# Fitting a helical minibinder to a mixed aromatic and polar surface

Exposed aromatic rings offer a binder greasy surface to bury, but the acidic and polar groups around them need either water or a hydrogen-bonding partner. This site on a PBP domain-containing protein from *Novimethylophilus kurashikiensis* posed both demands at once. All structures and binding effects described here were predicted by computation, not measured.

Target sequence: MRCRSLTVWAAVLLMGWHIAVAAGEGAIAVITTPGHGKNLKKDDLALIFKRKKVFWSDGMKIQPVNLPPANPLRQSFSLAILGATPDEMEKYWSDMYFHGISPPHVLASEEGMLRFVSDTPGAIGYVSYCRAAGRANIVMIIGANGQLLQEVPADCAD

Starting binder, 63 residues: MTEKERRKAEYEEADEAFKAERQAVARKMKEEGLTYKQAVKKYPELTRLEDRAFELRQAWQKA

Here is the predicted structure of the unmutated complex.
Amino acid sequence: MRCRSLTVWAAVLLMGWHIAVAAGEGAIAVITTPGHGKNLKKDDLALIFKRKKVFWSDGMKIQPVNLPPANPLRQSFSLAILGATPDEMEKYWSDMYFHGISPPHVLASEEGMLRFVSDTPGAIGYVSYCRAAGRANIVMIIGANGQLLQEVPADCAD
Amino acid sequence: MTEKERRKAEYEEADEAFKAERQAVARKMKEEGLTYKQAVKKYPELTRLEDRAFELRQAWQKA
Repeated sequence: MRCRSLTVWAAVLLMGWHIAVAAGEGAIAVITTPGHGKNLKKDDLALIFKRKKVFWSDGMKIQPVNLPPANPLRQSFSLAILGATPDEMEKYWSDMYFHGISPPHVLASEEGMLRFVSDTPGAIGYVSYCRAAGRANIVMIIGANGQLLQEVPADCAD
Repeated sequence: MTEKERRKAEYEEADEAFKAERQAVARKMKEEGLTYKQAVKKYPELTRLEDRAFELRQAWQKA
């Protein structure tokens, strides 16, 4: 008299596999001007965004740029790469600023990020993967949980 | 003076103004016990000068 719906079990299976397939959605693309960032590692990226690594191997000055601190992509990037939120990095930047070292320049939007990085020699930044795909020189892909991805399906929602 | 040389000079002037403000704000941070976030809010000229120097650098690089 009471039938348990098979749709409950199908929903559980779909949720599990959608989590794995959705790794590209919410992924972060690290982007550079072409010619830089080959073989870039997460540790190198952390040094760049902390202003500890200042030059590319060819001697060109690195120009790192950030999104605004409250931006969700900035929050995710900071956690994945620096192990800290922008607010948690405040003491580090206060100490660096006292020594004459400014944080990376802040750009207002992901579109501004794409334009700056494409036009500026030595630049490095980040945008959502789906915004970068087919439009930018991607040198690293960071999954939604902070892991490095080698390849991500171009399964991006409009 | 070429366009590239003129834009370089404009950038360098703006960069010098930004660096002077940065040094002044760093001094204020020490004197007032401010964090970087608090200082940026209190001294908005810092961001304005940074943004101006940034824009002029891009204009120079395109010349």

The binder's first helix lay against target Y97 and F98, its loop and second helix met target D87, E90 and S94, and its third helix covered target H105 and F116. Each candidate was made from, and compared with, the best design so far, called the reference. Substitutions always refer to the binder.

## The rim at target S102 and the patch around F116

The first candidate carried F18I, replacing a first-helix ring that only grazed target S102. The substitution was predicted to be damaging. No reliable placement of the binder emerged, so contacts could not explain the result.

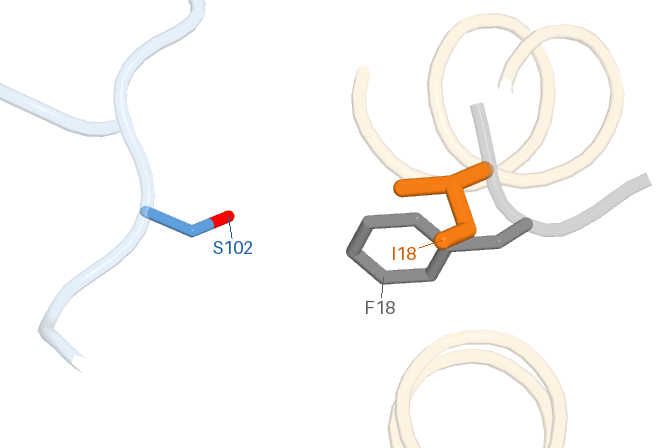
F18I beside target S102, with the old side chain gray, the new one orange and target residues blue. Dashes in these pictures mark polar contacts in a single prediction; only those that persist from model to model count as bonds in the text.

E50S+F54M+Q58L altered the third helix, where E50 hydrogen-bonded to target H105, F54 lay against target H105, L107 and F116, and Q58 touched target F116. The predicted effect was negative, and the binding arrangement became uncertain. Losing a polar partner and a broad ring together may have loosened this helix.

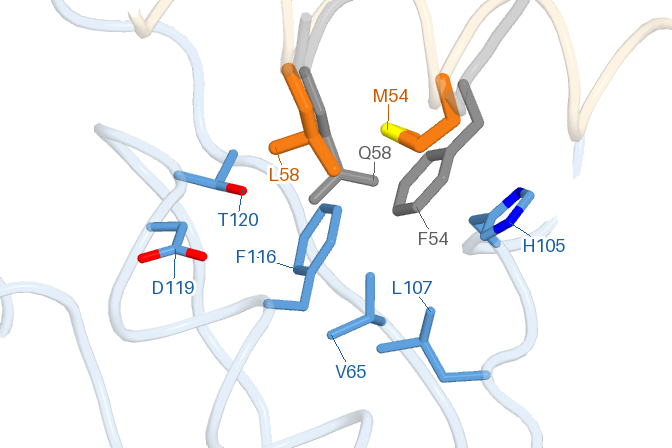
F54M and Q58L near target H105, L107 and F116.

F18W put tryptophan in place of the ring that grazed target S102. This was predicted to be advantageous, and the candidate became the reference. W18 rested more fully on the serine. Together with the isoleucine result, this suggested that a large, flat side chain spanned a gap that a short, branched one could not.

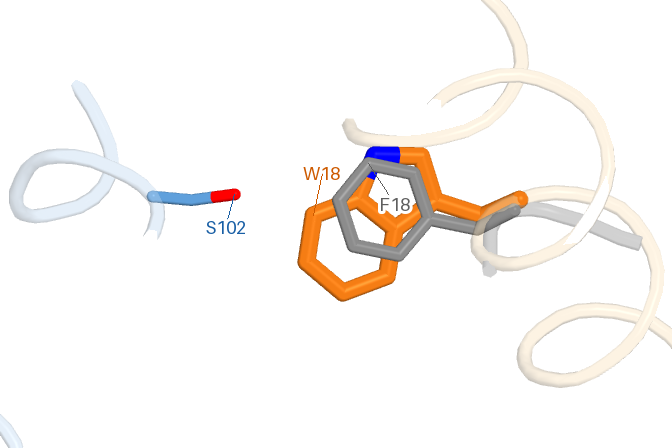
F18W beside target S102.

E13A+K19L+Q58A changed two first-helix residues without lasting target contacts, plus the glutamine against target F116. The combination was predicted to be damaging. A58 fell short of the target, and binder R22 lost its hydrogen bond to target S102. Either loss could have mattered, as could the altered surface charges.

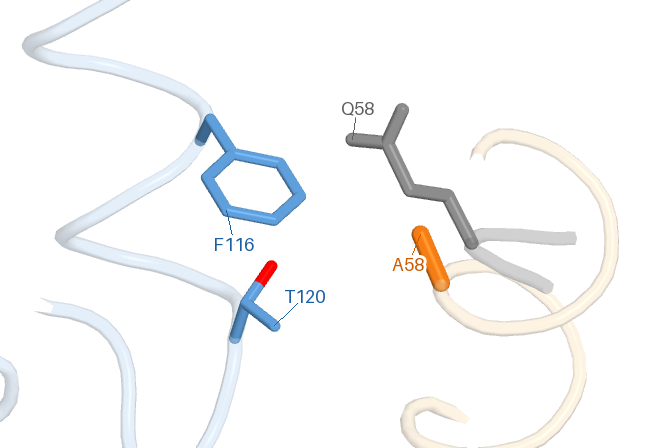
Q58A near target F116 and T120.

## The third helix's tip and the ridge at target Y97

Q61F replaced a glutamine that brushed target Q63 and T120. It was predicted to be tolerated, leaving the reference unchanged. F61 settled against target T120, and binder Q58 gained a hydrogen bond to that threonine, but these contacts brought no clear benefit.

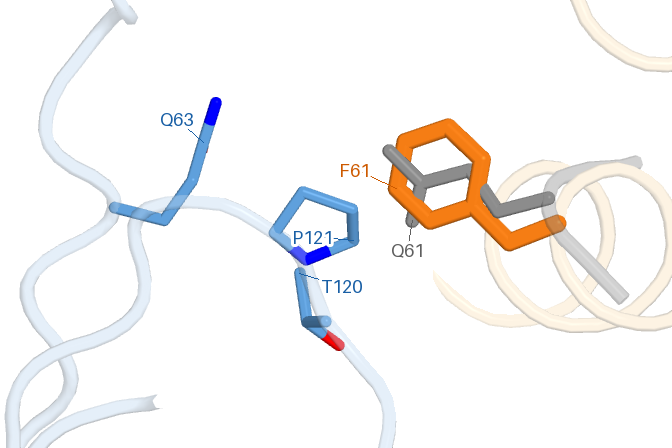
Q61F among target Q63, T120 and P121.

In the first helix, M29I exchanged a methionine that stretched across target S94, Y97 and F98. Its predicted effect was negative. I29 reached only Y97, and although binder K30 and Y36 gained packing, binder T35 lost packing against target E90 and binder K62 lost its salt bridge to target D119. Methionine's longer, flexible chain probably followed this ridge better.

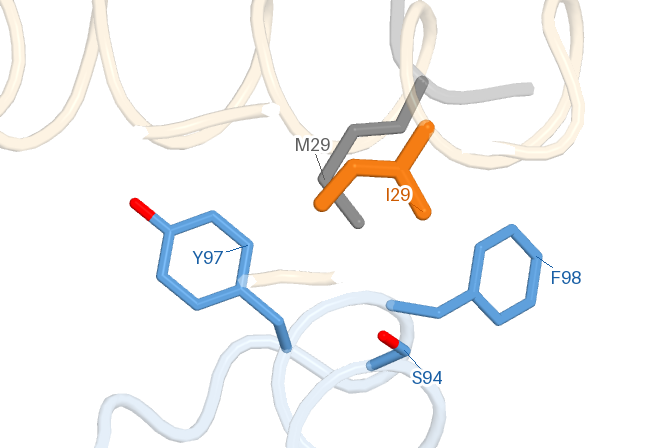
M29I against target S94, Y97 and F98.

K62P removed the lysine paired with target D119. The predicted effect was neutral, and the reference stayed. P62 made no lasting contact, while binder Q58 gained a hydrogen bond to target T120. That bond may have compensated, and a proline so near the chain's end had little helix to disrupt.

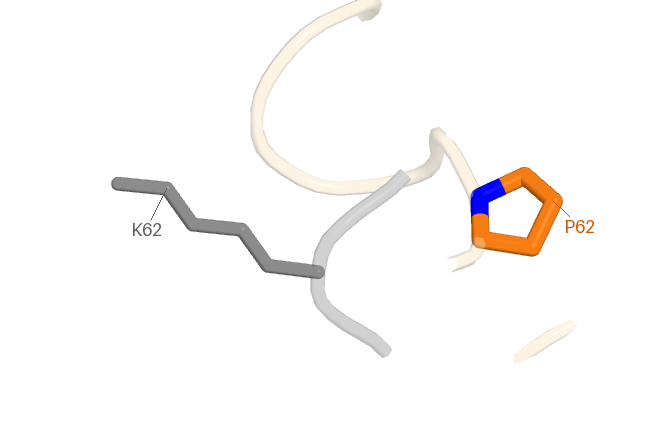
K62P, with the old binder superimposed on the new placement.

## The acidic edge at target E90 and nearby F98

K37Y+Q58A+Q61F combined changes on two helices. K37 had formed a salt bridge with target D87 and a backbone hydrogen bond to target E90, while Q58 touched target F116 and Q61 skimmed target Q63 and T120. The set was predicted to be tolerated and was not kept. Y37 hydrogen-bonded to the backbone of target P86 and leaned on E90, and F61 met target P121. Losses may have cancelled these gains: A58 disengaged, and binder Y36, F54 and R57 each gave up an interaction.

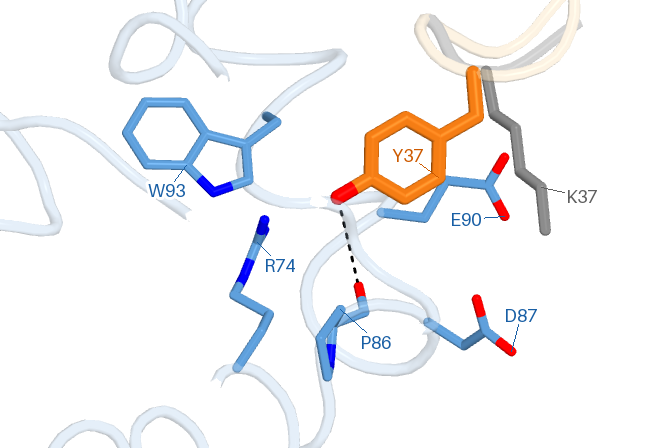
K37Y near target P86, D87 and E90.

K30E reversed the charge of a first-helix residue at the fringe of target F98. This was predicted to be damaging. E30 made closer contact with the ring, but binder R57 lost its hydrogen bond to target Q63. A carboxylate may have been poorly suited to that aromatic neighborhood.

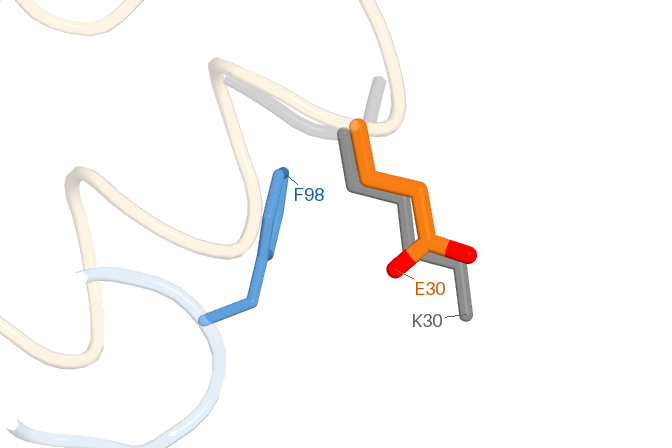
K30E beside target F98.

K37Y+L46V+Q61F replaced the lysine at target D87 and E90, a third-helix leucine grazing target Y97, and the glutamine near target Q63 and T120. The predicted effect was positive, and all three substitutions joined W18 in the reference. Y37 again engaged target P86 and E90, F61 covered target T120 and P121, and V46 remained peripheral. Binder Y36 traded a backbone hydrogen bond to target E90 for packing against target W93, and binder Q58 bonded to target T120. Keeping Q58, shortening L46, or both could explain the difference from the earlier Y37 candidate.

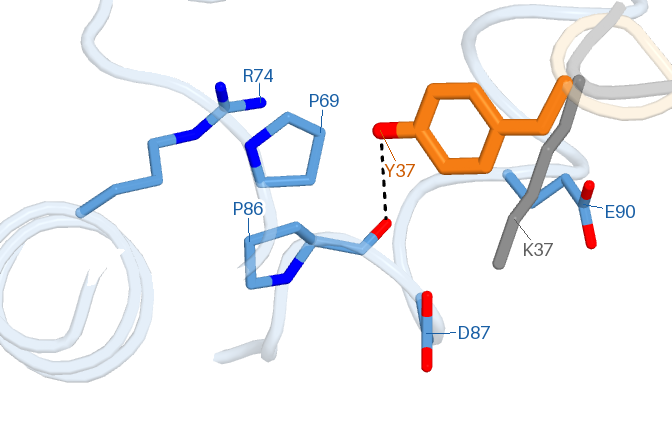
K37Y among target R74, P86, D87 and E90.

## The aromatic center around target W93 and Y97

M29V+T35E+Y36A changed a cluster spanning the binder's loop. M29 had covered target S94, Y97 and F98, and T35 had hydrogen-bonded to target E90. Y36 had nestled among target W93, S94, Y97 and P103, with a backbone hydrogen bond to S94. The candidate was predicted to be severely damaging, and no dependable complex emerged. Stripping out central packing while placing an acid near target E90 was a plausible cause.

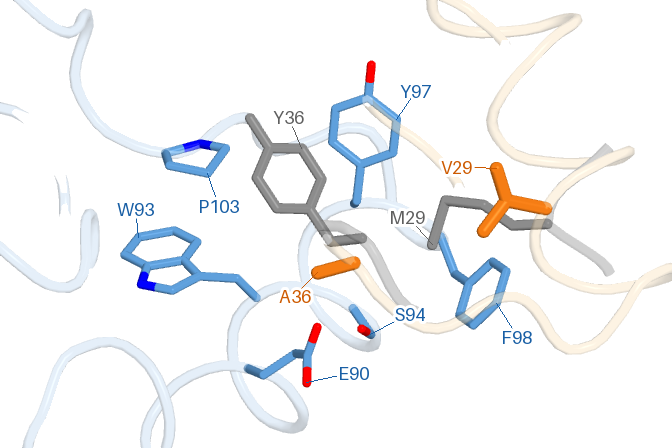
Y36A and M29V near target W93, S94 and Y97, with the variant superimposed on the earlier design's placement.

R22K+V25G+K30L altered the first helix, where R22 and V25 lay on target Y97, R22 also bonded to target S102, and K30 skirted target F98. The predicted effect was strongly negative. K22 preserved arginine's contacts and L30 pressed against F98, but G25 scarcely reached Y97. Glycine, which lacks a side chain and destabilizes helices, was the likeliest culprit, though it was not tested alone.

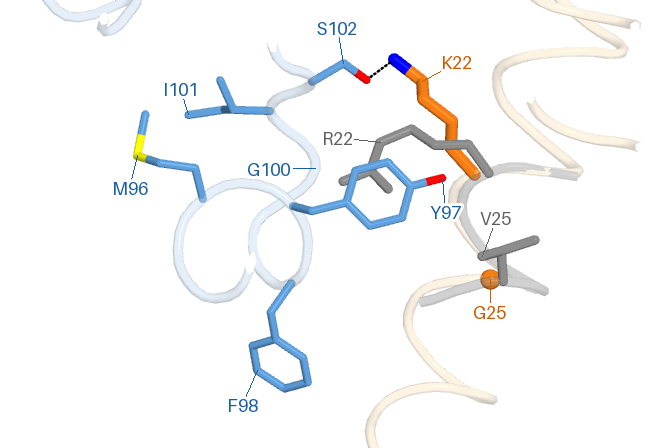
R22K and V25G near target Y97 and S102.

R22Y+Y36Q+Q58L replaced the arginine at target Y97 and S102, the central tyrosine, and the glutamine at target F116 and T120. This was predicted to be highly damaging. The binder shifted position, with Y22 against target F55 and K61, Q36 along target K53, V54 and F55, and L58 just reaching target L107. The shift suggested that the original site had lost its anchoring.

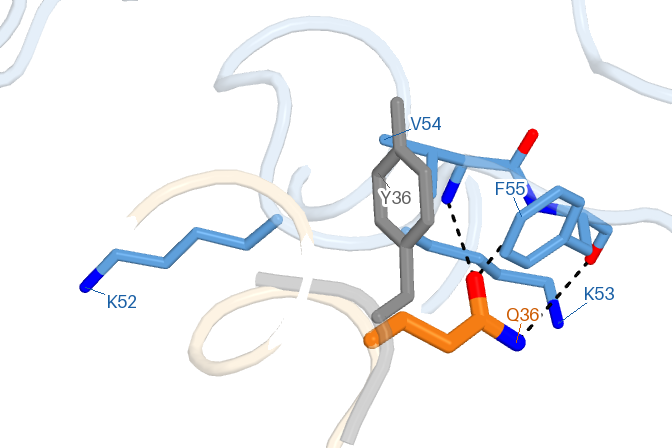
Y36Q near target K53, V54 and F55, with the old binder superimposed on the new placement.

R22T+A26I+R57K changed that same arginine, an alanine on target Y97, and a third-helix arginine bonded to target Q63. Predicted to be advantageous, the trio entered the reference. T22 still touched Y97 without bonding to S102, I26 reached both Y97 and F98 of the target, and K57 retained the Q63 bond. Binder K62 gained packing against target D119, while binder M29 left target S94. Fuller nonpolar coverage of the two rings may have outweighed the losses, although no substitution was isolated.

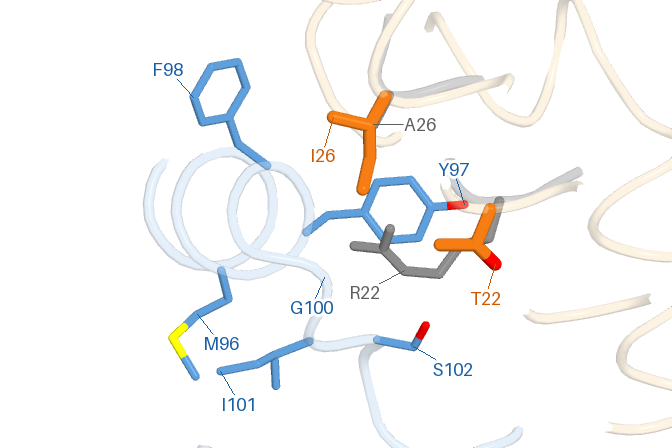
R22T and A26I near target Y97, F98 and S102.

Y36E+F54V+Q58E replaced the central tyrosine, the phenylalanine on target H105 and F116, and the glutamine beside F116. A large negative effect was predicted. The binder docked differently: E36 hydrogen-bonded to the backbone of target V54 and F55, binder V54 still met target H105 and F116, and E58 touched target L107. A charged side chain probably could not replace tyrosine among the target's rings.

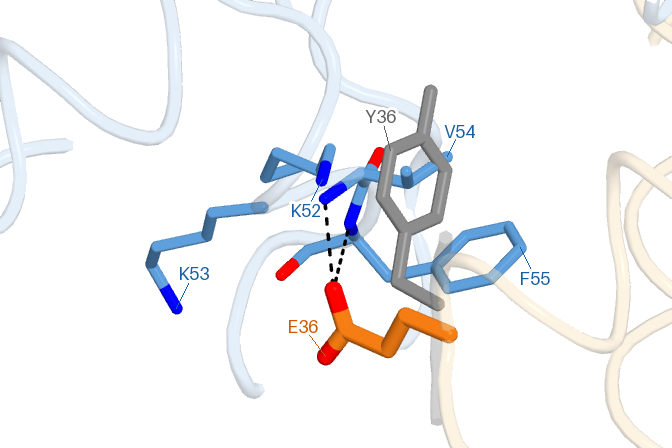
Y36E near target V54 and F55, with the old binder superimposed on the new placement.

## The outer contacts at target S102 and D119

W18S+F61H+K62H exchanged the tryptophan on target S102, the ring over target T120 and P121, and the lysine paired with target D119. The predicted effect was negative. S18 lost contact, H61 kept only P121, and H62 touched D119 without a salt bridge. Binder E50 also let go of target H105, and binder K57 lost its bond to target Q63. Since losing K62 alone had been tolerated, reduced packing at positions 18 and 61 seemed the likelier cause.

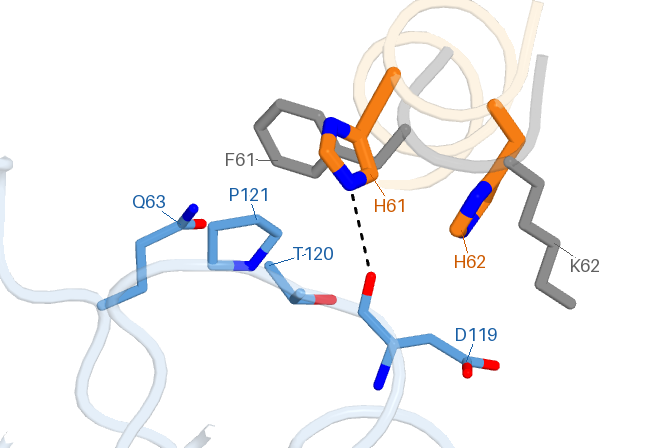
F61H and K62H near target D119, T120 and P121.

## The whole interface

The best design carried F18W+R22T+A26I+K37Y+L46V+R57K+Q61F. Its interface was modelled with confidence, and the predicted effect relative to the start was strongly positive.

Final sequence: MTEKERRKAEYEEADEAWKAETQAVIRKMKEEGLTYYQAVKKYPEVTRLEDRAFELKQAWFKA

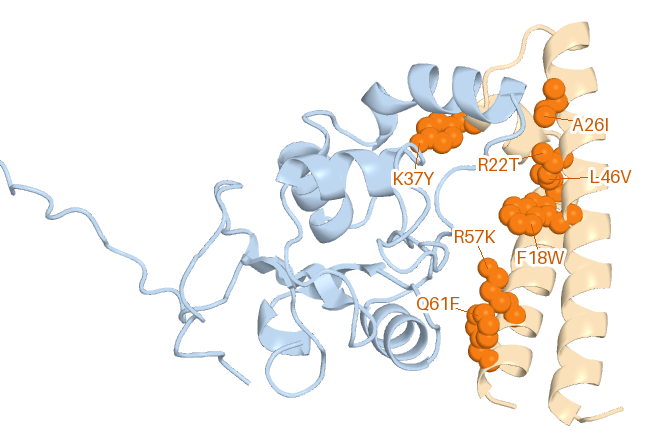
The final complex, with the target pale blue, the binder pale orange and side chains differing from the start as orange spheres.

The predictions favored a binder that enclosed target Y97 and its neighbors with tyrosine at 36, flexible methionine at 29, and aliphatic side chains at 25 and 26. Along the binder's third helix, they favored E50, aromatic F54 and Q58 across target H105 and F116. At the rim, tryptophan at 18 helped by itself, whereas rings at 37 and 61 were part of a gain only in combination. The salt bridges from binder positions 37 and 62 appeared dispensable.

The predictions disfavored isoleucine at 18 or 29 and glutamate at 30. The heaviest penalties came with combinations that put glycine at 25 or removed the tyrosine at 36.